Interviewer: What is the target, and where does the binder sit on it?

Designer: The target is a CHRD domain-containing protein from Hyphomicrobium. The site spans strands and neighbouring loops, and the binder is a helical minibinder of 72 residues. Every structure and every effect on binding here is computed, not measured.

Interviewer: These are the starting sequences.

Target: MPATAIRAVIFGLALAGAGACTSASAEMLRFKADLLPVAGTGSTASGSLNADYDTDSKKLTWSGSYKGVGTYATSASFHGAPAGPRRAFVRILNFDSPFEGTAILSAPQGEGLLAGEWSLVIRTAGFPKGELRGQLVRN

Binder: NLLAERFERAMERFKEKAKFKDPELRKEAKEGLELFQGLMEKALEKNASDEELYRIYERLEAFMEEVIEEDQ

Predicted starting complex, target first:
């Protein structure tokens, strides 16, 4: 690489360092879930959710939508690990599509979210045990 | 309205049946019941359709089932 590229690398390290020095928003983490039909339902519904998690305040903020359910939604909730200290169940009471909301997570709930243990389940009148499900993943 | 009466009876049945020892679960149950009560009252004030009232009722039923399962 020519001397210009070497200066750019050094200058780029300074910019990366400046970015690291100025980035206080490392505590705001983003998640996405793709809502797909639960196995066995035969549903053609789909949806998505985006969520932001502030690791300082423990505030989770989400927005989501779904379409193509054959009946209507009857509940929605986030589910953590099935057992153990990071198990979580967070209800979404305003779940008509499109929907949004917030919740303050406990420390174990936040740890489970960061570990990729959370999913979103949409239940409907036609599928009371769930029609749509999606894993929350960092994006 | 008959759906509103079914709604109220469902709320009373769950209150009597659910003896939650977990105070956080009792708080969540109380807050959820208040939310659904408010939704039903608002729907009745605006003369919402029977389909809308029935959806509120079914959402209450789903909520209460989840709370009872969580208590177990």
């Amino acid at each position: 690489m020519p001397a210009t590229a070497i200066r750019a690398v050094i200058f780029g390290l300074a910019l990366a360092g400046a970015g690291a020095c100025t980035s206080a928003s490392a505590e705001m983490l983003r998640f996405k879930a793709d809502l797909l039909p639960v196995a066995g339902t035969g549903s053609t519904a789909s949806g998505s959710l985006n969520a932001d998690y502030d690791t300082d305040s423990k505030k989770l903020t989400w927005s989501g939508s779904y379409k193509g359910v054959g009946t209507y939604a009857t509940s929605a909730s986030f589910h953590g690990a099935p057992a153990g200290p990071r198990r979580a169940f967070v209800r979404i009471l305003n779940f008509d599509s499109p929907f949004e909301g917030t919740a303050i997570l406990s420390a174990p709930q936040g740890e489970g979210l960061l570990a990729g243990e959370w999913s979103l389940v949409i239940r409907t009148a036609g599928f009371p045990k769930g029609e749509l499900r999606g894993q929350l993943v960092r994006n | 309205n008959l759906l509103a009466e079914r709604f109220e009876r469902a709320m009373e049945r769950f209150k009597e049946k659910a003896k939650f020892k977990d105070p956080e679960l009792r708080k969540e149950a109380k807050e959820g019941l208040e939310l659904f009560q408010g939704l039903m009252e608002k729907a009745l004030e605006k003369n919402a359709s029977d389909e809308e009232l029935y959806r509120i009722y079914e959402r209450l039923e789903a909520f209460m089932e989840e709370v009872i399962e969580e208590d177990q």

How do they meet?

Designer: Mostly through the binder's third helix. Its Arg55 and Glu58 lie against target Tyr72, Arg59 reaches target Phe95 and Asp96, Ala62 rests on target Thr74, and Phe63 covers target Arg91 and Leu93. Further along, Glu66 meets target Ser75, Phe89 and Arg123, while Glu70 meets target Phe89 and Arg91. From the binder's second helix, Glu28 pairs with target Arg91 and Leu35 touches target Leu93.

Interviewer: Each step edits the best binder so far, the parent sequence. In the computational model, does p.Arg59Tyr tighten or loosen the complex?

Designer: It loosens the modelled complex greatly. Binder Arg59 forms a salt bridge with target Asp96, hydrogen bonds to the backbone of target Ala73, and lies along target Thr74 and Phe95. With tyrosine, the binder cannot be placed reliably. Losing the positive charge opposite the aspartate is a plausible cause.

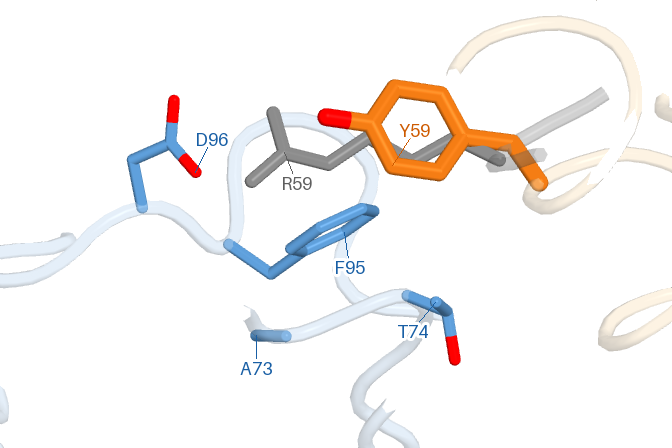
The p.Arg59Tyr edit, with the old side chain in gray, the new one in orange, and target Ala73, Thr74, Phe95 and Asp96 in blue. Only one of the repeated predictions is pictured each time, with dashes for its possible hydrogen bonds; the discussion ignores those that don't recur across predictions.

Interviewer: Should p.Arg59Glu be considered a gain-of-binding variant?

Designer: No, it is predicted to lose binding heavily, and no dependable arrangement of the complex emerges. Glutamate would put a negative charge near target Asp96, presumably turning attraction into repulsion.

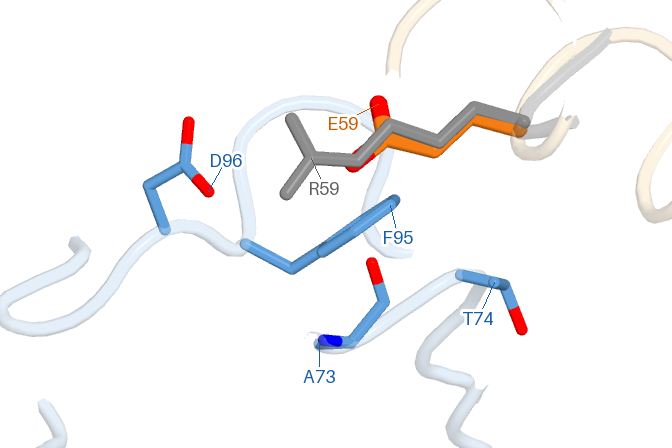
The p.Arg59Glu variant laid onto the earlier design's pose, with target Ala73, Thr74, Phe95 and Asp96.

Interviewer: Say what p.Arg59His does to the interaction with the target.

Designer: It loosens the predicted interaction severely, again leaving the binder's placement uncertain. Histidine is shorter than arginine and mostly uncharged at neutral pH, so it probably cannot replace the salt bridge. The starting design remains the parent sequence.

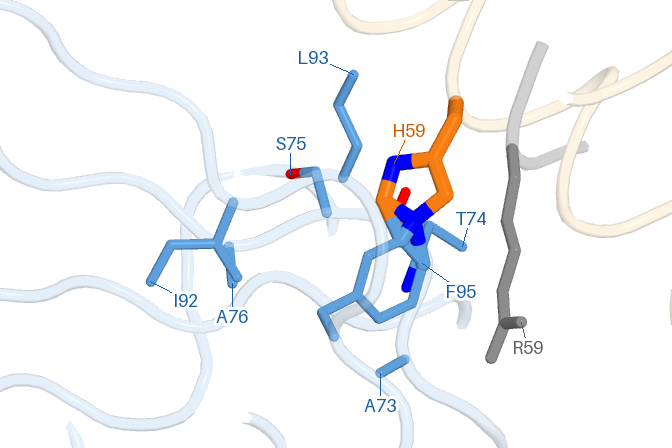
The p.Arg59His edit near target Ala73, Thr74, Leu93 and Phe95.

Interviewer: Does p.Ala62Asn tighten or loosen the modelled complex?

Designer: It loosens it in the model. Binder Ala62 sits against target Thr74, whereas asparagine only grazes it. Nearby, binder Arg59 loses both its hydrogen bond to target Ala73 and its contact with Thr74. A polar amide seems a poor match for this close packing spot.

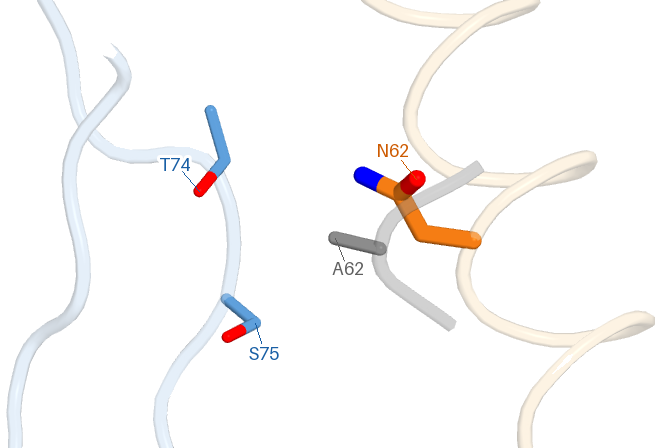
The p.Ala62Asn edit beside target Thr74 and Ser75.

Interviewer: Is p.Glu58Gly + p.Phe63Val a gain-of-binding variant?

Designer: No, it loses predicted binding. Binder Glu58 both hydrogen bonds to target Tyr72 and leans on it, while Phe63 covers target Arg91 and Leu93. The variant's position is too uncertain to read new contacts. Both edits remove contact surface, and glycine can destabilize a helix, but this step cannot apportion the loss.

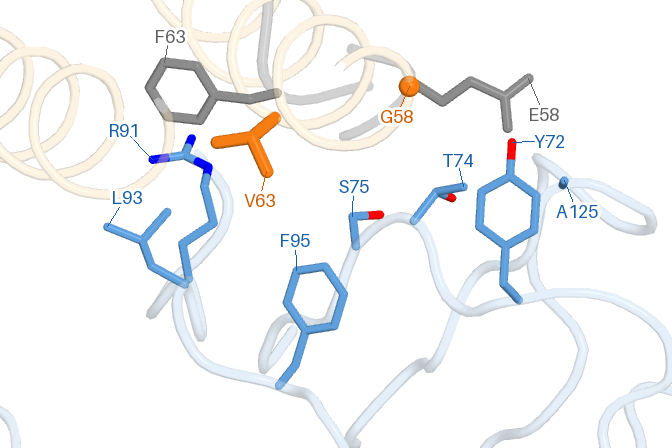
The p.Glu58Gly + p.Phe63Val edits with target Tyr72, Thr74, Arg91 and Leu93.

Interviewer: What does p.Glu58Val + p.Ala62Val do to the interaction?

Designer: It tightens the predicted interaction greatly, and both edits enter the parent sequence. Binder Val58 still rests on target Tyr72, though without the hydrogen bond, and Val62 keeps the contact with target Thr74. Binder Leu35 slips off target Leu93. The contacts alone do not explain so large a gain. Compact nonpolar side chains may fit the tyrosine ring and threonine methyl more snugly, but neither valine can be credited separately.

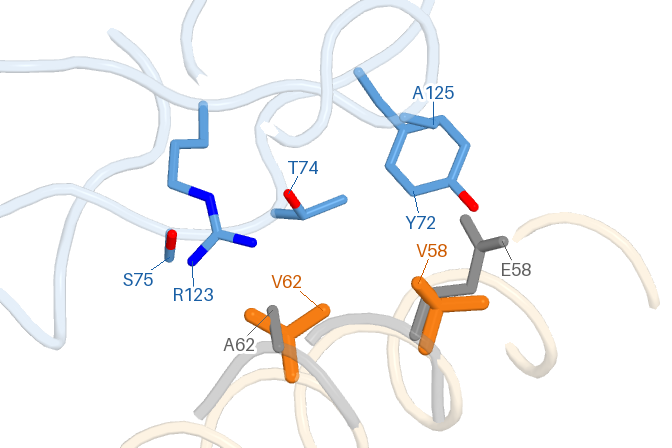
The p.Glu58Val + p.Ala62Val edits with target Tyr72, Thr74 and Ser75.

Interviewer: In the model, does p.Arg55Phe tighten or loosen the complex?

Designer: It loosens the computed complex sharply. At binder position 55, on the third helix, both arginine and phenylalanine lie against target Tyr72, so the contacts leave the loss unexplained. Arginine's charge or flexibility may matter, and it stays.

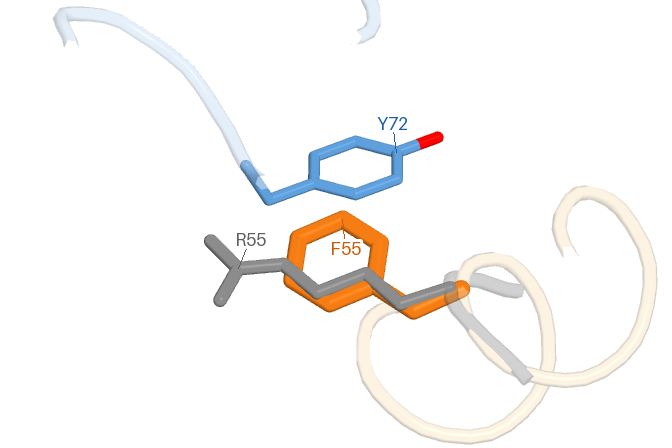
The p.Arg55Phe edit beside target Tyr72.

Interviewer: With the valines in place, should p.Arg59Glu be considered a gain-of-binding variant?

Designer: No, the predicted loss is again large. In the parent sequence, Arg59 still bridges to target Asp96 and touches target Ala73, Thr74 and Phe95. Glutamate leaves no trustworthy docking position, so the valines apparently cannot offset the reversed charge.

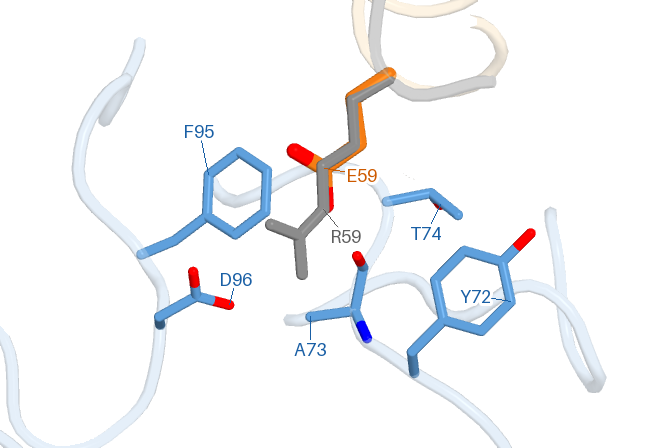
The p.Arg59Glu variant laid onto the earlier design's pose, with target Tyr72, Ala73, Thr74, Phe95 and Asp96.

Interviewer: Say what p.Glu28Tyr does to the interaction.

Designer: It loosens the modelled interaction greatly. In this parent sequence, Glu28 on the second helix forms salt bridges with target Arg86, Arg87 and Arg91. Tyrosine gives those up and merely brushes target Leu93. Binder Glu70 also loses its bridge to target Arg91, although binder Leu35 regains target Leu93. This cluster of arginines appears to need an acidic partner.

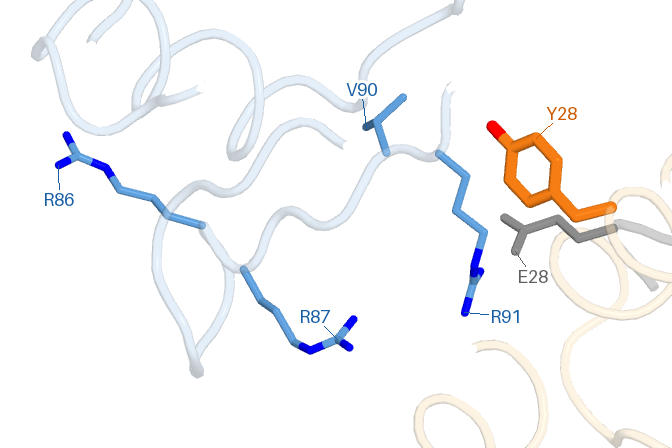
The p.Glu28Tyr edit with target Arg86, Arg87, Val90 and Arg91.

Interviewer: Does p.Asp22Gly tighten or loosen the computed complex?

Designer: It is predicted to loosen it. Asp22, in a binder loop, forms a salt bridge with target Arg86, while glycine makes no lasting contact. Binder Leu35 again returns to target Leu93, without making up the difference. The lost charge is a likely reason, and a floppier loop could contribute. Both Asp22 and Glu28 stay in the binder.

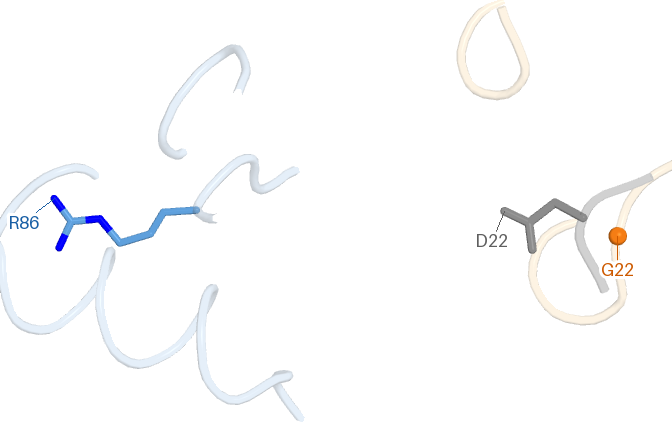
The p.Asp22Gly edit beside target Arg86.

Interviewer: Does p.Arg59Lys count as a gain-of-binding variant?

Designer: Yes, it gains predicted binding and joins the parent sequence. Binder Lys59 keeps the salt bridge with target Asp96 and the contact with target Phe95, while letting go of target Ala73 and Thr74. Set beside tyrosine, glutamate and histidine, this suggests that the essential feature is a positive charge on a long chain. Why lysine does better than arginine is not evident from the contacts.

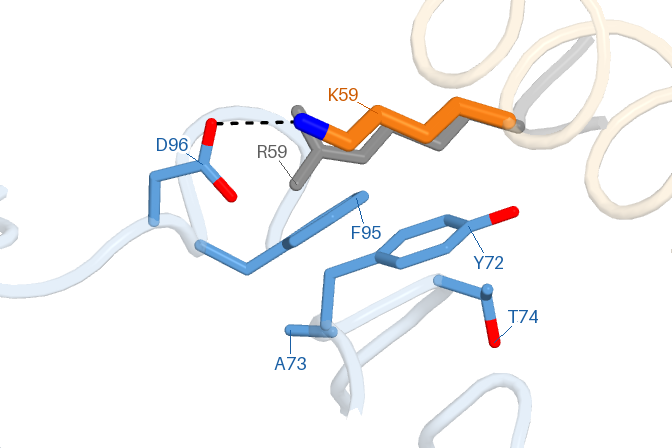
The p.Arg59Lys edit with target Ala73, Thr74, Phe95 and Asp96.

Interviewer: What does p.Leu35Phe do to the interaction?

Designer: It tightens the predicted interaction and is carried forward. Binder Leu35 touches target Leu93 here, though that contact comes and goes between models. Phenylalanine reaches both Leu93 and Asn94 of the target, and neighbouring binder Phe36 now settles against Leu93 too. The broader ring probably seats the second helix more fully on this target loop.

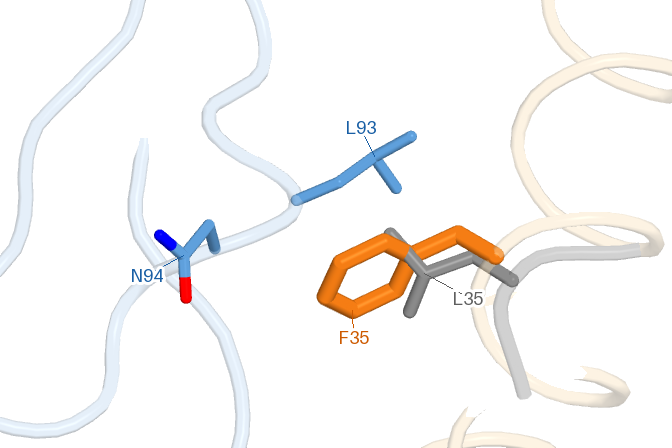
The p.Leu35Phe edit beside target Leu93 and Asn94.

Interviewer: In the model, does p.Lys59Arg + p.Val62Thr tighten or loosen the complex?

Designer: It loosens the modelled complex. Binder Arg59 keeps target Phe95 and Asp96, regains target Thr74, and hydrogen bonds to the backbone of target Leu93. Binder Thr62, however, only skims target Thr74 and Ser75, where valine rests against Thr74. Swapping a methyl for a hydroxyl may spoil that fit, but this step also undoes the favourable lysine edit, so threonine cannot be singled out.

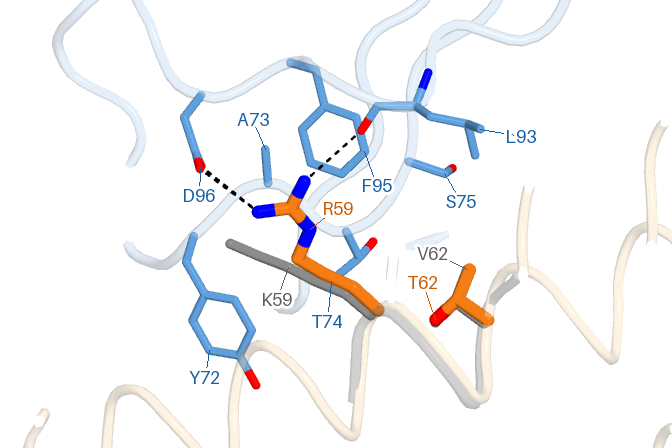
The p.Lys59Arg + p.Val62Thr edits with target Thr74, Ser75, Leu93, Phe95 and Asp96.

Interviewer: Should p.Phe35Val + p.Phe63Asp be considered a gain-of-binding variant?

Designer: No, predicted binding falls steeply, and the binder has no convincing placement. In the parent sequence both rings lie on target Leu93, with Phe35 also reaching target Asn94 and Phe63 target Arg91. Removing them probably strips the leucine of its nonpolar cover while putting a charge beside it. Either edit could dominate.

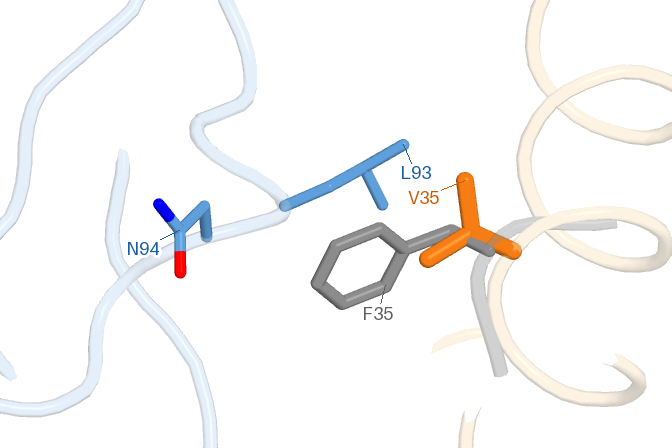
The p.Phe35Val edit, with the variant laid onto the earlier design's pose, beside target Leu93 and Asn94.

Interviewer: Say what p.Phe35His does to the interaction.

Designer: Nothing notable; the predicted interaction holds. Binder His35 stays against target Leu93 and adds a hydrogen bond to its backbone, while the contact with target Asn94 goes. The trade seems about even, suggesting that either flat ring serves here. The parent sequence keeps phenylalanine.

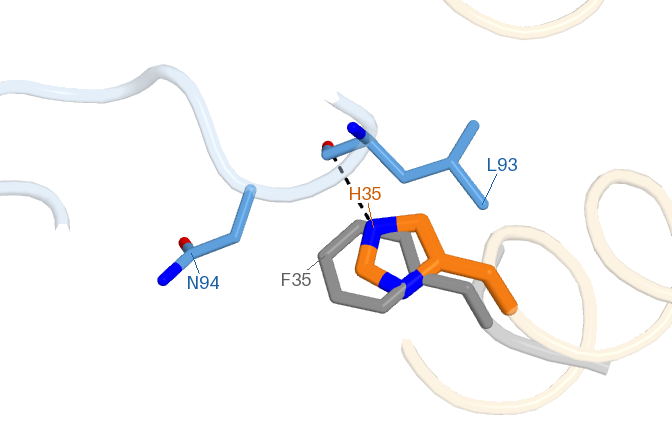
The p.Phe35His edit beside target Leu93 and Asn94.

Interviewer: Does p.Phe63Met + p.Glu70Tyr tighten or loosen the modelled complex?

Designer: It loosens it, by prediction. Binder Met63 retains target Arg91 but misses target Leu93. Near the end of the third helix, Tyr70 keeps target Phe89 and gains packing and a backbone hydrogen bond with target Arg87, but gives up the salt bridge to Arg91. Elsewhere, binder Glu66 gains contact with target Phe89, and binder Val58 leaves target Tyr72. The new contacts apparently do not repay the lost ones, though the two edits cannot be judged apart.

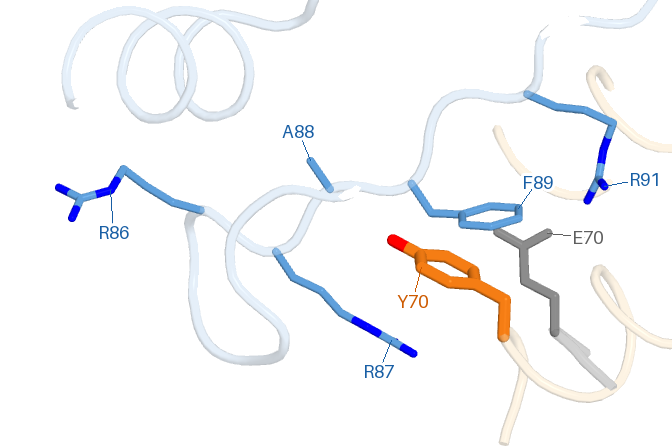
The p.Glu70Tyr edit with target Arg87, Phe89 and Arg91.

Interviewer: Is p.Arg55Phe + p.Val58Trp a gain-of-binding variant?

Designer: No, it is expected to lose binding. Binder Phe55 stays on target Tyr72, as arginine does, but Trp58 meets target Ala125 instead of the tyrosine. Tryptophan may be too bulky for valine's place. However, p.Arg55Phe is already unfavourable alone in an earlier parent sequence, so tryptophan's own effect is unclear.

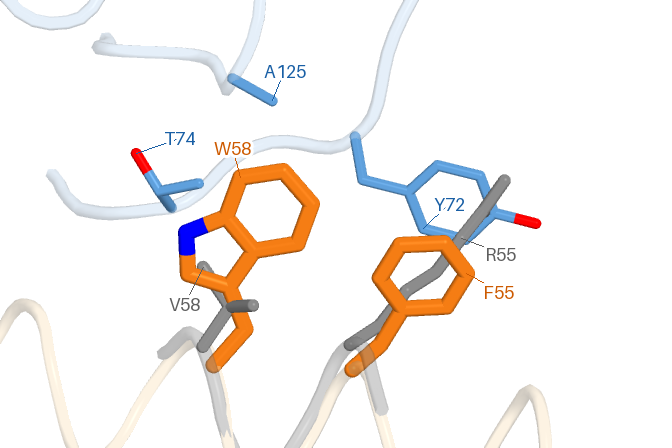
The p.Arg55Phe + p.Val58Trp edits with target Tyr72, Thr74 and Ala125.

Interviewer: Which design comes out best overall?

Designer: The one carrying p.Leu35Phe + p.Glu58Val + p.Arg59Lys + p.Ala62Val. Its predicted binding is far better than the starting design's, and its interface is modelled with confidence.

Its sequence is: NLLAERFERAMERFKEKAKFKDPELRKEAKEGLEFFQGLMEKALEKNASDEELYRIYVKLEVFMEEVIEEDQ

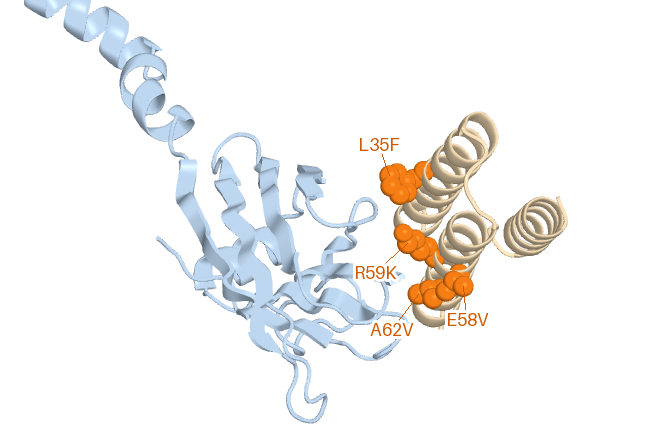
The whole final complex, with the target in pale blue, the binder in pale orange, and side chains that differ from the start as orange spheres.

Interviewer: What does this target want from a binder?

Designer: The predictions favour matched charges around a nonpolar centre. Binder position 59 needs a long, positive side chain facing target Asp96 and Phe95, with lysine ahead of arginine. Acidic residues at binder positions 22 and 28 suit the cluster of target Arg86, Arg87 and Arg91. Binder Glu66 and Glu70 also bridge to target Arg91, and Glu66 to target Arg123, though neither is edited alone.

For packing, the predictions favour valines together at binder positions 58 and 62, against target Tyr72 and Thr74, with binder Arg55 kept on the tyrosine. Around target Leu93 they favour rings: phenylalanine or histidine at binder position 35, alongside Phe36 and Phe63. The support for Phe63 comes only from its contacts and from paired edits, and that for Phe36 only from its contact.

They argue against removing or reversing the positive charge at binder position 59, dropping the acids at 22 or 28, putting phenylalanine at 55, and placing asparagine, or perhaps any polar side chain, at 62.